# Side-chain preferences at a nanobody interface with YunG

The target is YunG from Gammaproteobacteria.

Target sequence: MKPSIDDVLKALQESWSLESTEEPENWTPSNPSRGQCGISSLIINDYFGGKLVLWKVFLRGEQVGFHYSNELPGGTPFDSTGDQFWESEELKEPSPFERPDKPPKNGAERYLNLSNLVRSKLENYRAEVKVST

Starting nanobody sequence, numbered sequentially: ELQLVESGGGLVQAGGSLTVSCAASGFNLGLYLMGWSRQAPGKERELVAYIKSTGGTRYEDTVKGRFTISRDNAKNTLYLQMNSLKPEDTAMYYCARILLTRFEADYWGQGTQVTVSG

Predicted structure:
Amino acid sequence: MKPSIDDVLKALQESWSLESTEEPENWTPSNPSRGQCGISSLIINDYFGGKLVLWKVFLRGEQVGFHYSNELPGGTPFDSTGDQFWESEELKEPSPFERPDKPPKNGAERYLNLSNLVRSKLENYRAEVKVST
Amino acid sequence: ELQLVESGGGLVQAGGSLTVSCAASGFNLGLYLMGWSRQAPGKERELVAYIKSTGGTRYEDTVKGRFTISRDNAKNTLYLQMNSLKPEDTAMYYCARILLTRFEADYWGQGTQVTVSG
Repeated sequence: MKPSIDDVLKALQESWSLESTEEPENWTPSNPSRGQCGISSLIINDYFGGKLVLWKVFLRGEQVGFHYSNELPGGTPFDSTGDQFWESEELKEPSPFERPDKPPKNGAERYLNLSNLVRSKLENYRAEVKVST
Repeated sequence: ELQLVESGGGLVQAGGSLTVSCAASGFNLGLYLMGWSRQAPGKERELVAYIKSTGGTRYEDTVKGRFTISRDNAKNTLYLQMNSLKPEDTAMYYCARILLTRFEADYWGQGTQVTVSG
């Protein structure tokens, strides 16, 4: 049984931490999605397929980084971490691409750990529903 | 199957108050960045306020202190309480699920009209 996208998003939001972010210096509990976009987009893709979307991040007209989001099957955009950015940051030039067949070179351990936490959360949600009904 | 349905718009005197509501179905709005945009005739649509899944809120400068965005996750409903209304606030108000990447919504409601006379 496949989880809903809401279930996976909820599991991600409950699992993001300093250990899963690639930007620990910018991460706070009040902005938990900061630095999580790469591995979170892979996890969304694990459950729902589609494409990844690469964005350029600009600050004061200069490119300062990249951002990842998803294009779900059927072309629907989805961004589990799009709320992470400061008001001065702009995202430009979305570029959809097929997920590579290889594991990520950077962040492979963070991806695996976050994926396992998400799976555990999803299993708990199903168990809670059965007990309540 | 995802729907956003706005309601509560109407005609109100300047200085008055009005609350608009947005009922969401097909998703849990408390997990998403949600907001209100408005568009007056002949003007560009502008984001008025948003609320993050964590509860943090932001307001456009001209409404700060007068408008309050809130939600009731149990009812899956978003609210915009508008006080001290001015004729300049006259617009179609849209509920949206927002991608901060461009402040673009991936889902919109049909809108509810707010008209401020005087």

All structures and binding effects described here are computed predictions, and none has been measured.

## CDR2 and the neighboring loops

The first candidate carries Y50R in CDR2 and is expected to be a stronger binder than the starting design. The tyrosine only grazes target E87, whereas the arginine lies against target W86. Binder K52 and R58 also settle against W86, and K52 gains a hydrogen bond to target N31. Long cationic side chains pair well with aromatic rings, which may explain the gain. This candidate becomes the reference, the best design so far, on which further edits are made.

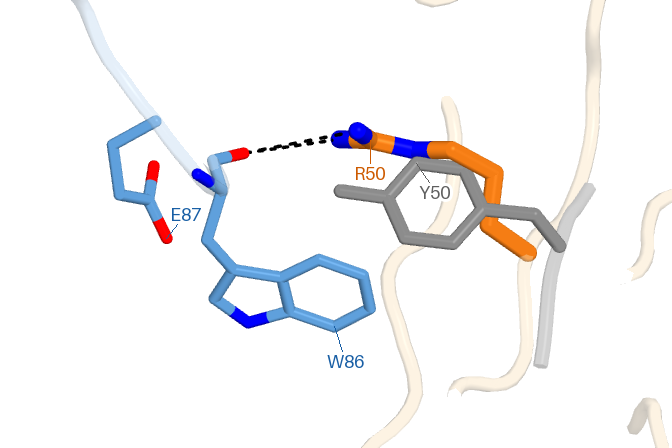
Y50R beside target W86 and E87, with the old side chain in gray, the new one in orange and target residues in blue. The close-ups each come from a single predicted structure, whose polar contacts are dashed; a bond that most other predictions lack is treated as absent in the text.

Combining L33T in CDR1 with D106E in CDR3 gives what is expected to be a weaker binder. Binder L33 rests on target D83 and W86, while the shorter threonine scarcely reaches D83. Neither acid at binder position 106 holds a steady contact. Lost packing is a plausible cause, although binder K52 gains a hydrogen bond to the backbone of target D83. Neither edit is kept.

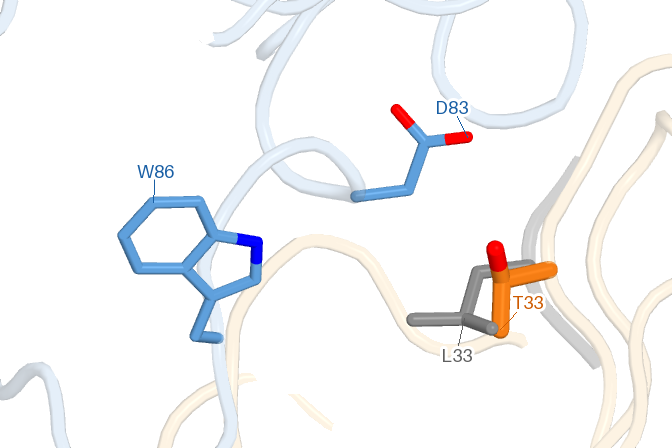
L33T with target D83 and W86.

With R102Y and F103K in CDR3, the next candidate is expected to be a stronger binder. Neither original residue engages the target consistently in the reference. The new tyrosine meets target W86 and E87 and hydrogen bonds to the E87 backbone, while the lysine just brushes target E90. The contacts point toward the tyrosine, but the edits are not separated, and both enter the reference.

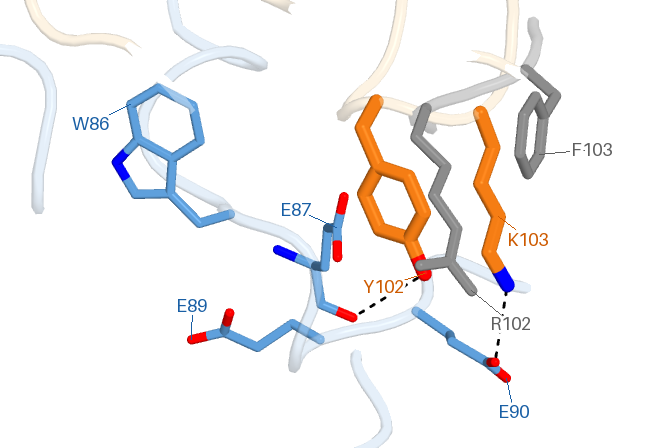
R102Y and F103K near target W86, E87, E89 and E90.

A much weaker binder is expected from the CDR2 edits R50L, K52M and G56W. Leucine keeps contact with target W86 but gives up the salt bridge that R50 now forms with target E87. Methionine lies against target D83 and W86 without the lysine's hydrogen bond to target N31, and the tryptophan reaches target S30. Added nonpolar surface seems a poor exchange for these polar interactions, and the reference stands.

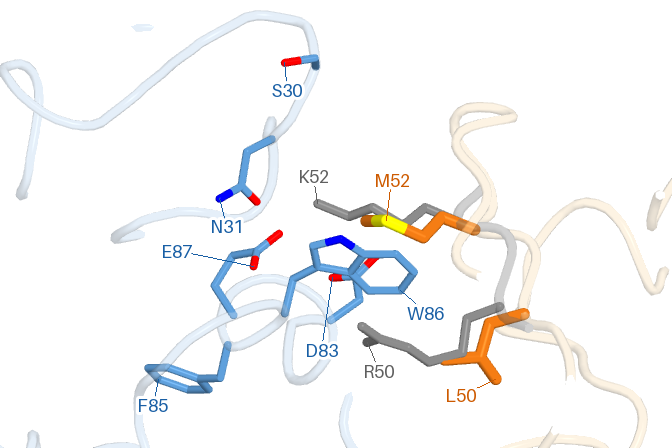
K52M and R50L among target S30, N31, D83, W86 and E87.

The candidate bearing R50Y, R58Y and T101R is expected to be a weaker binder and is set aside. Both tyrosines engage target E87, Y50 through a hydrogen bond, but the salt bridge and the arginines' packing on target W86 disappear. Binder K52 also loses target N31 and W86. In CDR3, T101 sits against target L91, whereas arginine only skims target G82 and L91. Either region could account for the decline.

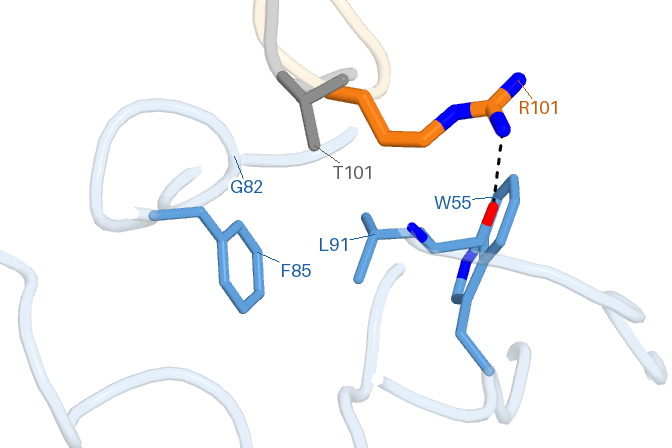
T101R with target W55, G82, F85 and L91.

## CDR1 and the amino-terminal helix of YunG

F27L and L31D together are expected to make a much weaker binder, and neither is retained. In the reference, binder F27 has only marginal contact with target D6, but L31 lies across target D6, L9 and K10 and makes a backbone hydrogen bond to target Q13. The candidate cannot be placed reliably on the target, so its contacts are unknown. An aspartate would plausibly remove nonpolar packing and bring a like charge close to D6.

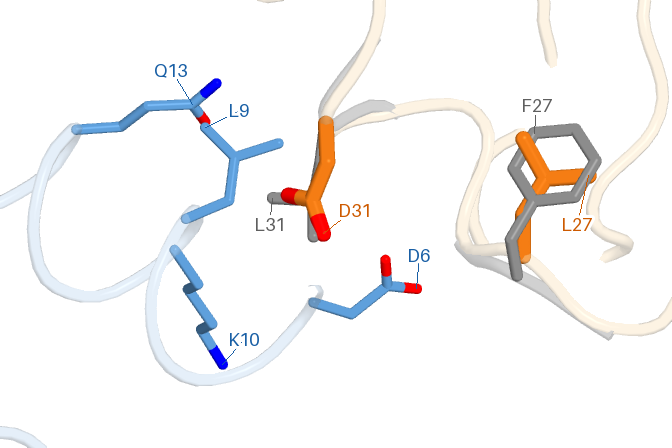
L31D and F27L laid onto the reference pose, beside target D6, L9, K10 and Q13.

Pairing N28I with R50Y yields a candidate that is expected to be a stronger binder. Isoleucine preserves the asparagine's backbone hydrogen bond to target D6. The restored Y50 has no stable contact, giving up target W86 and E87, although binder R58 gains packing on E87. Binder K52 loses target N31 and W86, and binder Y32 loses target F78. These contacts do not explain the improvement. Both edits pass into the reference, so the earlier benefit of R50 does not make it indispensable.

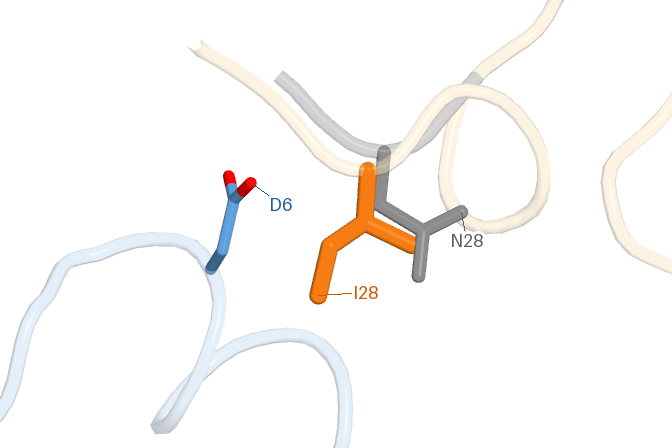
N28I beside target D6.

When I28L is combined with L33F, the result is expected to be a much weaker binder. The backbone hydrogen bond to target D6 persists, and phenylalanine presses on target D83, which L33 now hardly reaches. Binder L100 and T101 gain packing on target D83 and D79, respectively, but binder K52 loses its hydrogen bond to the D83 backbone. The larger ring may disturb the fit around this target loop, though its effect is not isolated. The reference is unchanged.

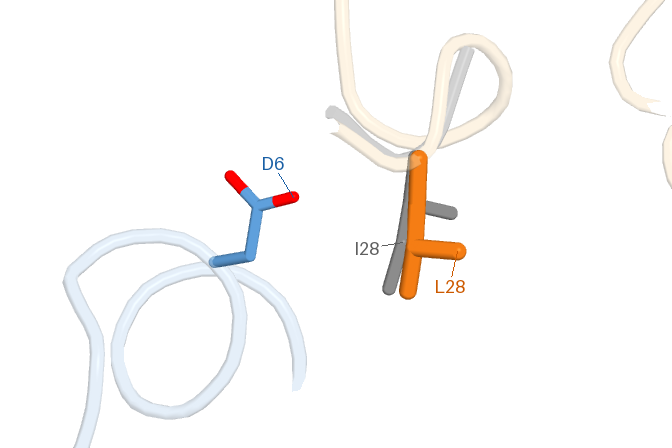
I28L beside target D6.

## CDR1 and CDR3 across the helix and strands

The candidate with Y32N and T101I is expected to be a much weaker binder and is dropped. In the reference, binder Y32 hydrogen bonds to target D6 and rests on D6 and L9, while binder T101 contacts target W55 and L91 and hydrogen bonds to target D79. No dependable model of the new complex emerges. Asparagine lacks the tyrosine's reach and isoleucine lacks the threonine's hydroxyl, so two separate anchors may be compromised at once.

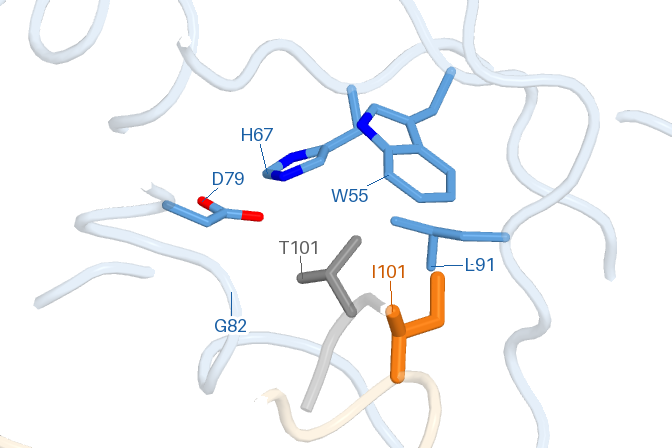
T101I laid onto the reference pose, among target W55, H67, D79, G82 and L91.

I28H, Y32E and Y102V likewise produce what is expected to be a much weaker binder, and none is carried forward. Its placement is too uncertain to assign contacts, including the backbone bond from position 28. Glutamate at binder position 32 would set an acid beside target D6. Binder Y102, which in the current reference lies on target W55 and P77 and hydrogen bonds to target S69, loses both ring and hydroxyl. Either change could be costly.

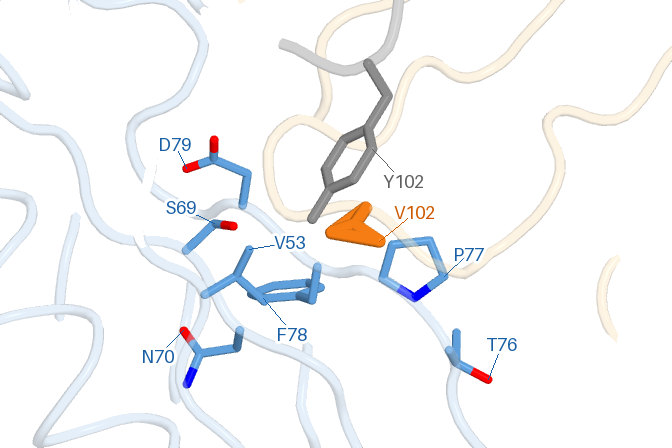
Y102V laid onto the reference pose, near target V53, S69, P77, F78 and D79.

On its own, I28Y is expected to give a weaker binder, so the reference keeps isoleucine. The tyrosine maintains the backbone hydrogen bond to target D6 and adds packing against the same residue. The contacts offer no explanation for the loss, but they show that touching more of the target need not improve a prediction.

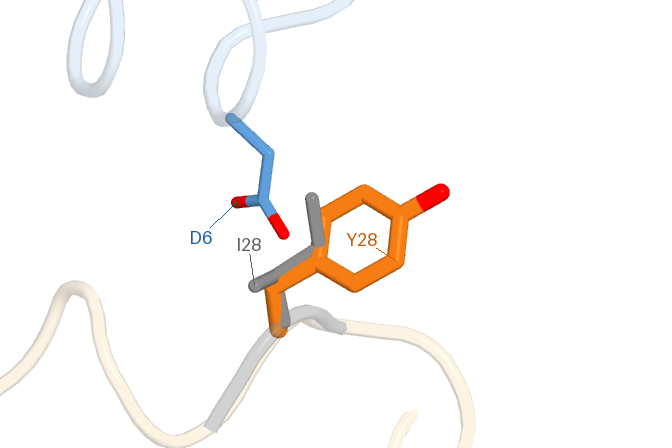
I28Y beside target D6.

A candidate combining I28T, L33T and T101S is expected to be a stronger binder and becomes the reference. Binder T28 keeps the backbone bond to target D6, and T33 remains at the fringe of target D83. Serine retains the contact with target W55 and the hydrogen bond to target D79 while releasing target L91. Elsewhere, binder L100 gains target D83, and binder Y102 gains target P94 but loses its bond to target S69.

Smaller side chains may let the loops settle differently, though no single edit can be credited. L33T appeared earlier in a less favorable candidate, but the leucine then had packing to lose, and here it has almost none.

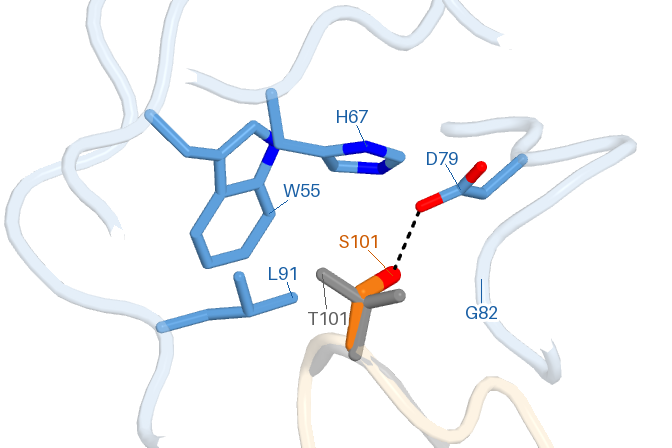
T101S among target W55, H67, D79, G82 and L91.

## CDR3 and CDR2 around target W55 and D83

With L100Y and Y102E, the nanobody is expected to be a much weaker binder, and the reference holds. Tyrosine at position 100 extends the leucine's contact with target D83 to target G82. Glutamate at position 102 keeps target W55 but loses target P77 and P94. Binder L99 gains target F78, while binder K52 no longer packs against D83. Aromatic rings fit well against prolines, so removing Y102 is a reasonable, if unproven, explanation.

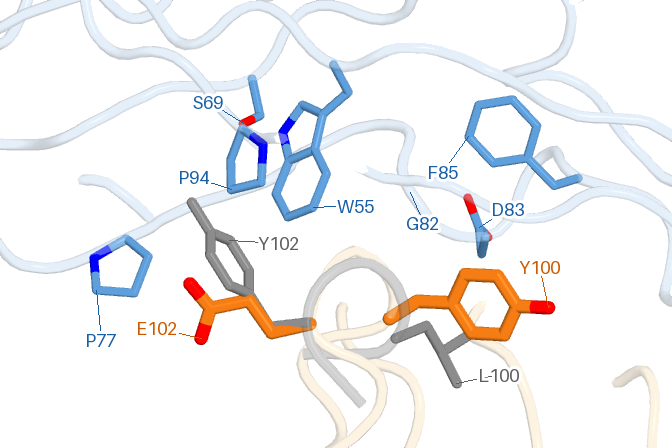
Y102E and L100Y with target W55, P77, G82, D83 and P94.

Introducing S53E and S101E is expected to leave a much weaker binder, and both edits are discarded. In the reference, binder S53 lightly touches target Q13 and D83, and binder S101 contacts target W55 and hydrogen bonds to target D79. No trustworthy pose is obtained for the candidate. Each glutamate would put extra bulk and negative charge near a target aspartate, suggesting repulsion, crowding or both.

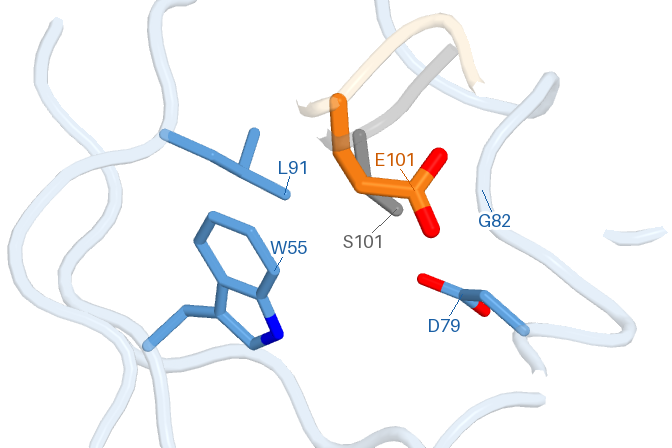
S101E laid onto the reference pose, beside target W55, D79, G82 and L91.

At the same positions, S53Y and S101R also give a candidate expected to be a much weaker binder. The tyrosine spreads over target Q13, W16, P32 and D83. The arginine contacts target W55, D79 and L91, replacing the serine's hydrogen bond to D79 with a salt bridge. However, binder L99 loses target P77, and binder Y102 loses target P77 and P94. The larger residues may win their local contacts by displacing the rest of CDR3, and the reference keeps both serines.

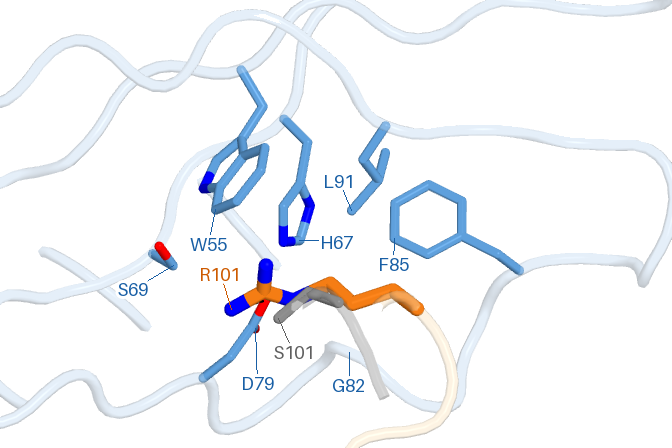
S101R among target W55, H67, D79, F85 and L91.

The single edit S101V is expected to give a binder of about the same strength. Valine forfeits the hydrogen bond to target D79 but nestles among target W55, H67, G82, F85 and L91. Binder Y102 regains its bond to target S69 and loses target P94. Broader nonpolar packing appears to offset the missing hydroxyl, and with no clear advantage for valine, serine stays.

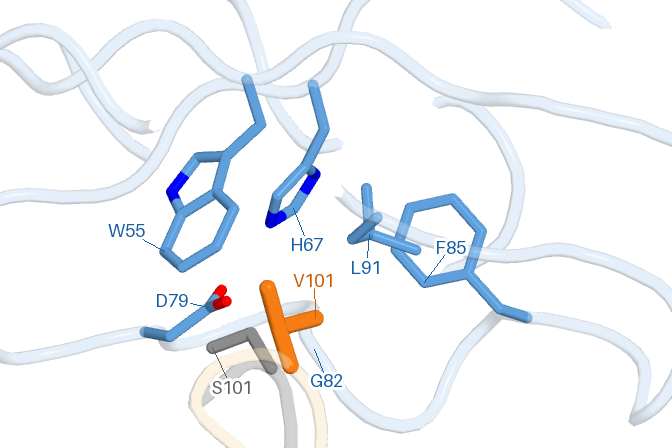
S101V among target W55, H67, D79, G82, F85 and L91.

## The interface as a whole

The best design in the series is the reference established by I28T, L33T and T101S. It differs from the start by N28T, L33T, T101S, R102Y and F103K, has a confidently modelled interface, and is expected to be a much stronger binder than the starting nanobody.

Final sequence: ELQLVESGGGLVQAGGSLTVSCAASGFTLGLYTMGWSRQAPGKERELVAYIKSTGGTRYEDTVKGRFTISRDNAKNTLYLQMNSLKPEDTAMYYCARILLSYKEADYWGQGTQVTVSG

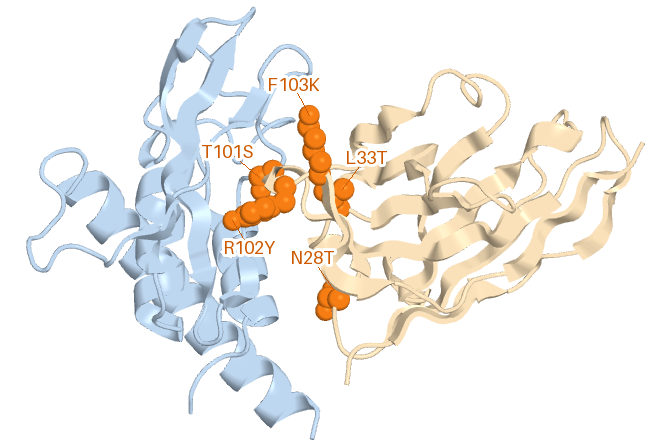
The final complex, with YunG in pale blue, the nanobody in pale orange and side chains that differ from the start as orange spheres.

Against the target helix, the predictions favor keeping binder L31 for nonpolar packing and Y32 for its ring and its hydrogen bond to target D6, although both were replaced only alongside other edits. Binder position 28 bonds through the backbone, accommodates threonine or isoleucine, and fares worse with tyrosine than with isoleucine.

Along the target loops, the favored design sets binder K52 and L100 against target D83, binder T54 against target P32, and binder R58 in a salt bridge with target E87. The preferences at binder positions 33 and 50 appear to depend on the surrounding sequence.

On the target strands, the predictions favor binder L99 against target P77 and an aromatic residue at binder position 102, where tyrosine spans target W55, P77 and the nearby loop residue P94. Binder position 101 suits a compact side chain, either serine or threonine bonding to target D79, or valine packing beside target W55.

The predictions disfavor combinations that place acids near target D6, D79 or D83, remove the ring at binder position 102, or add bulk at binder positions 33, 53 and 101. Overall, they favor preserving the fit of all three binder loops over enlarging the contacts of any one side chain.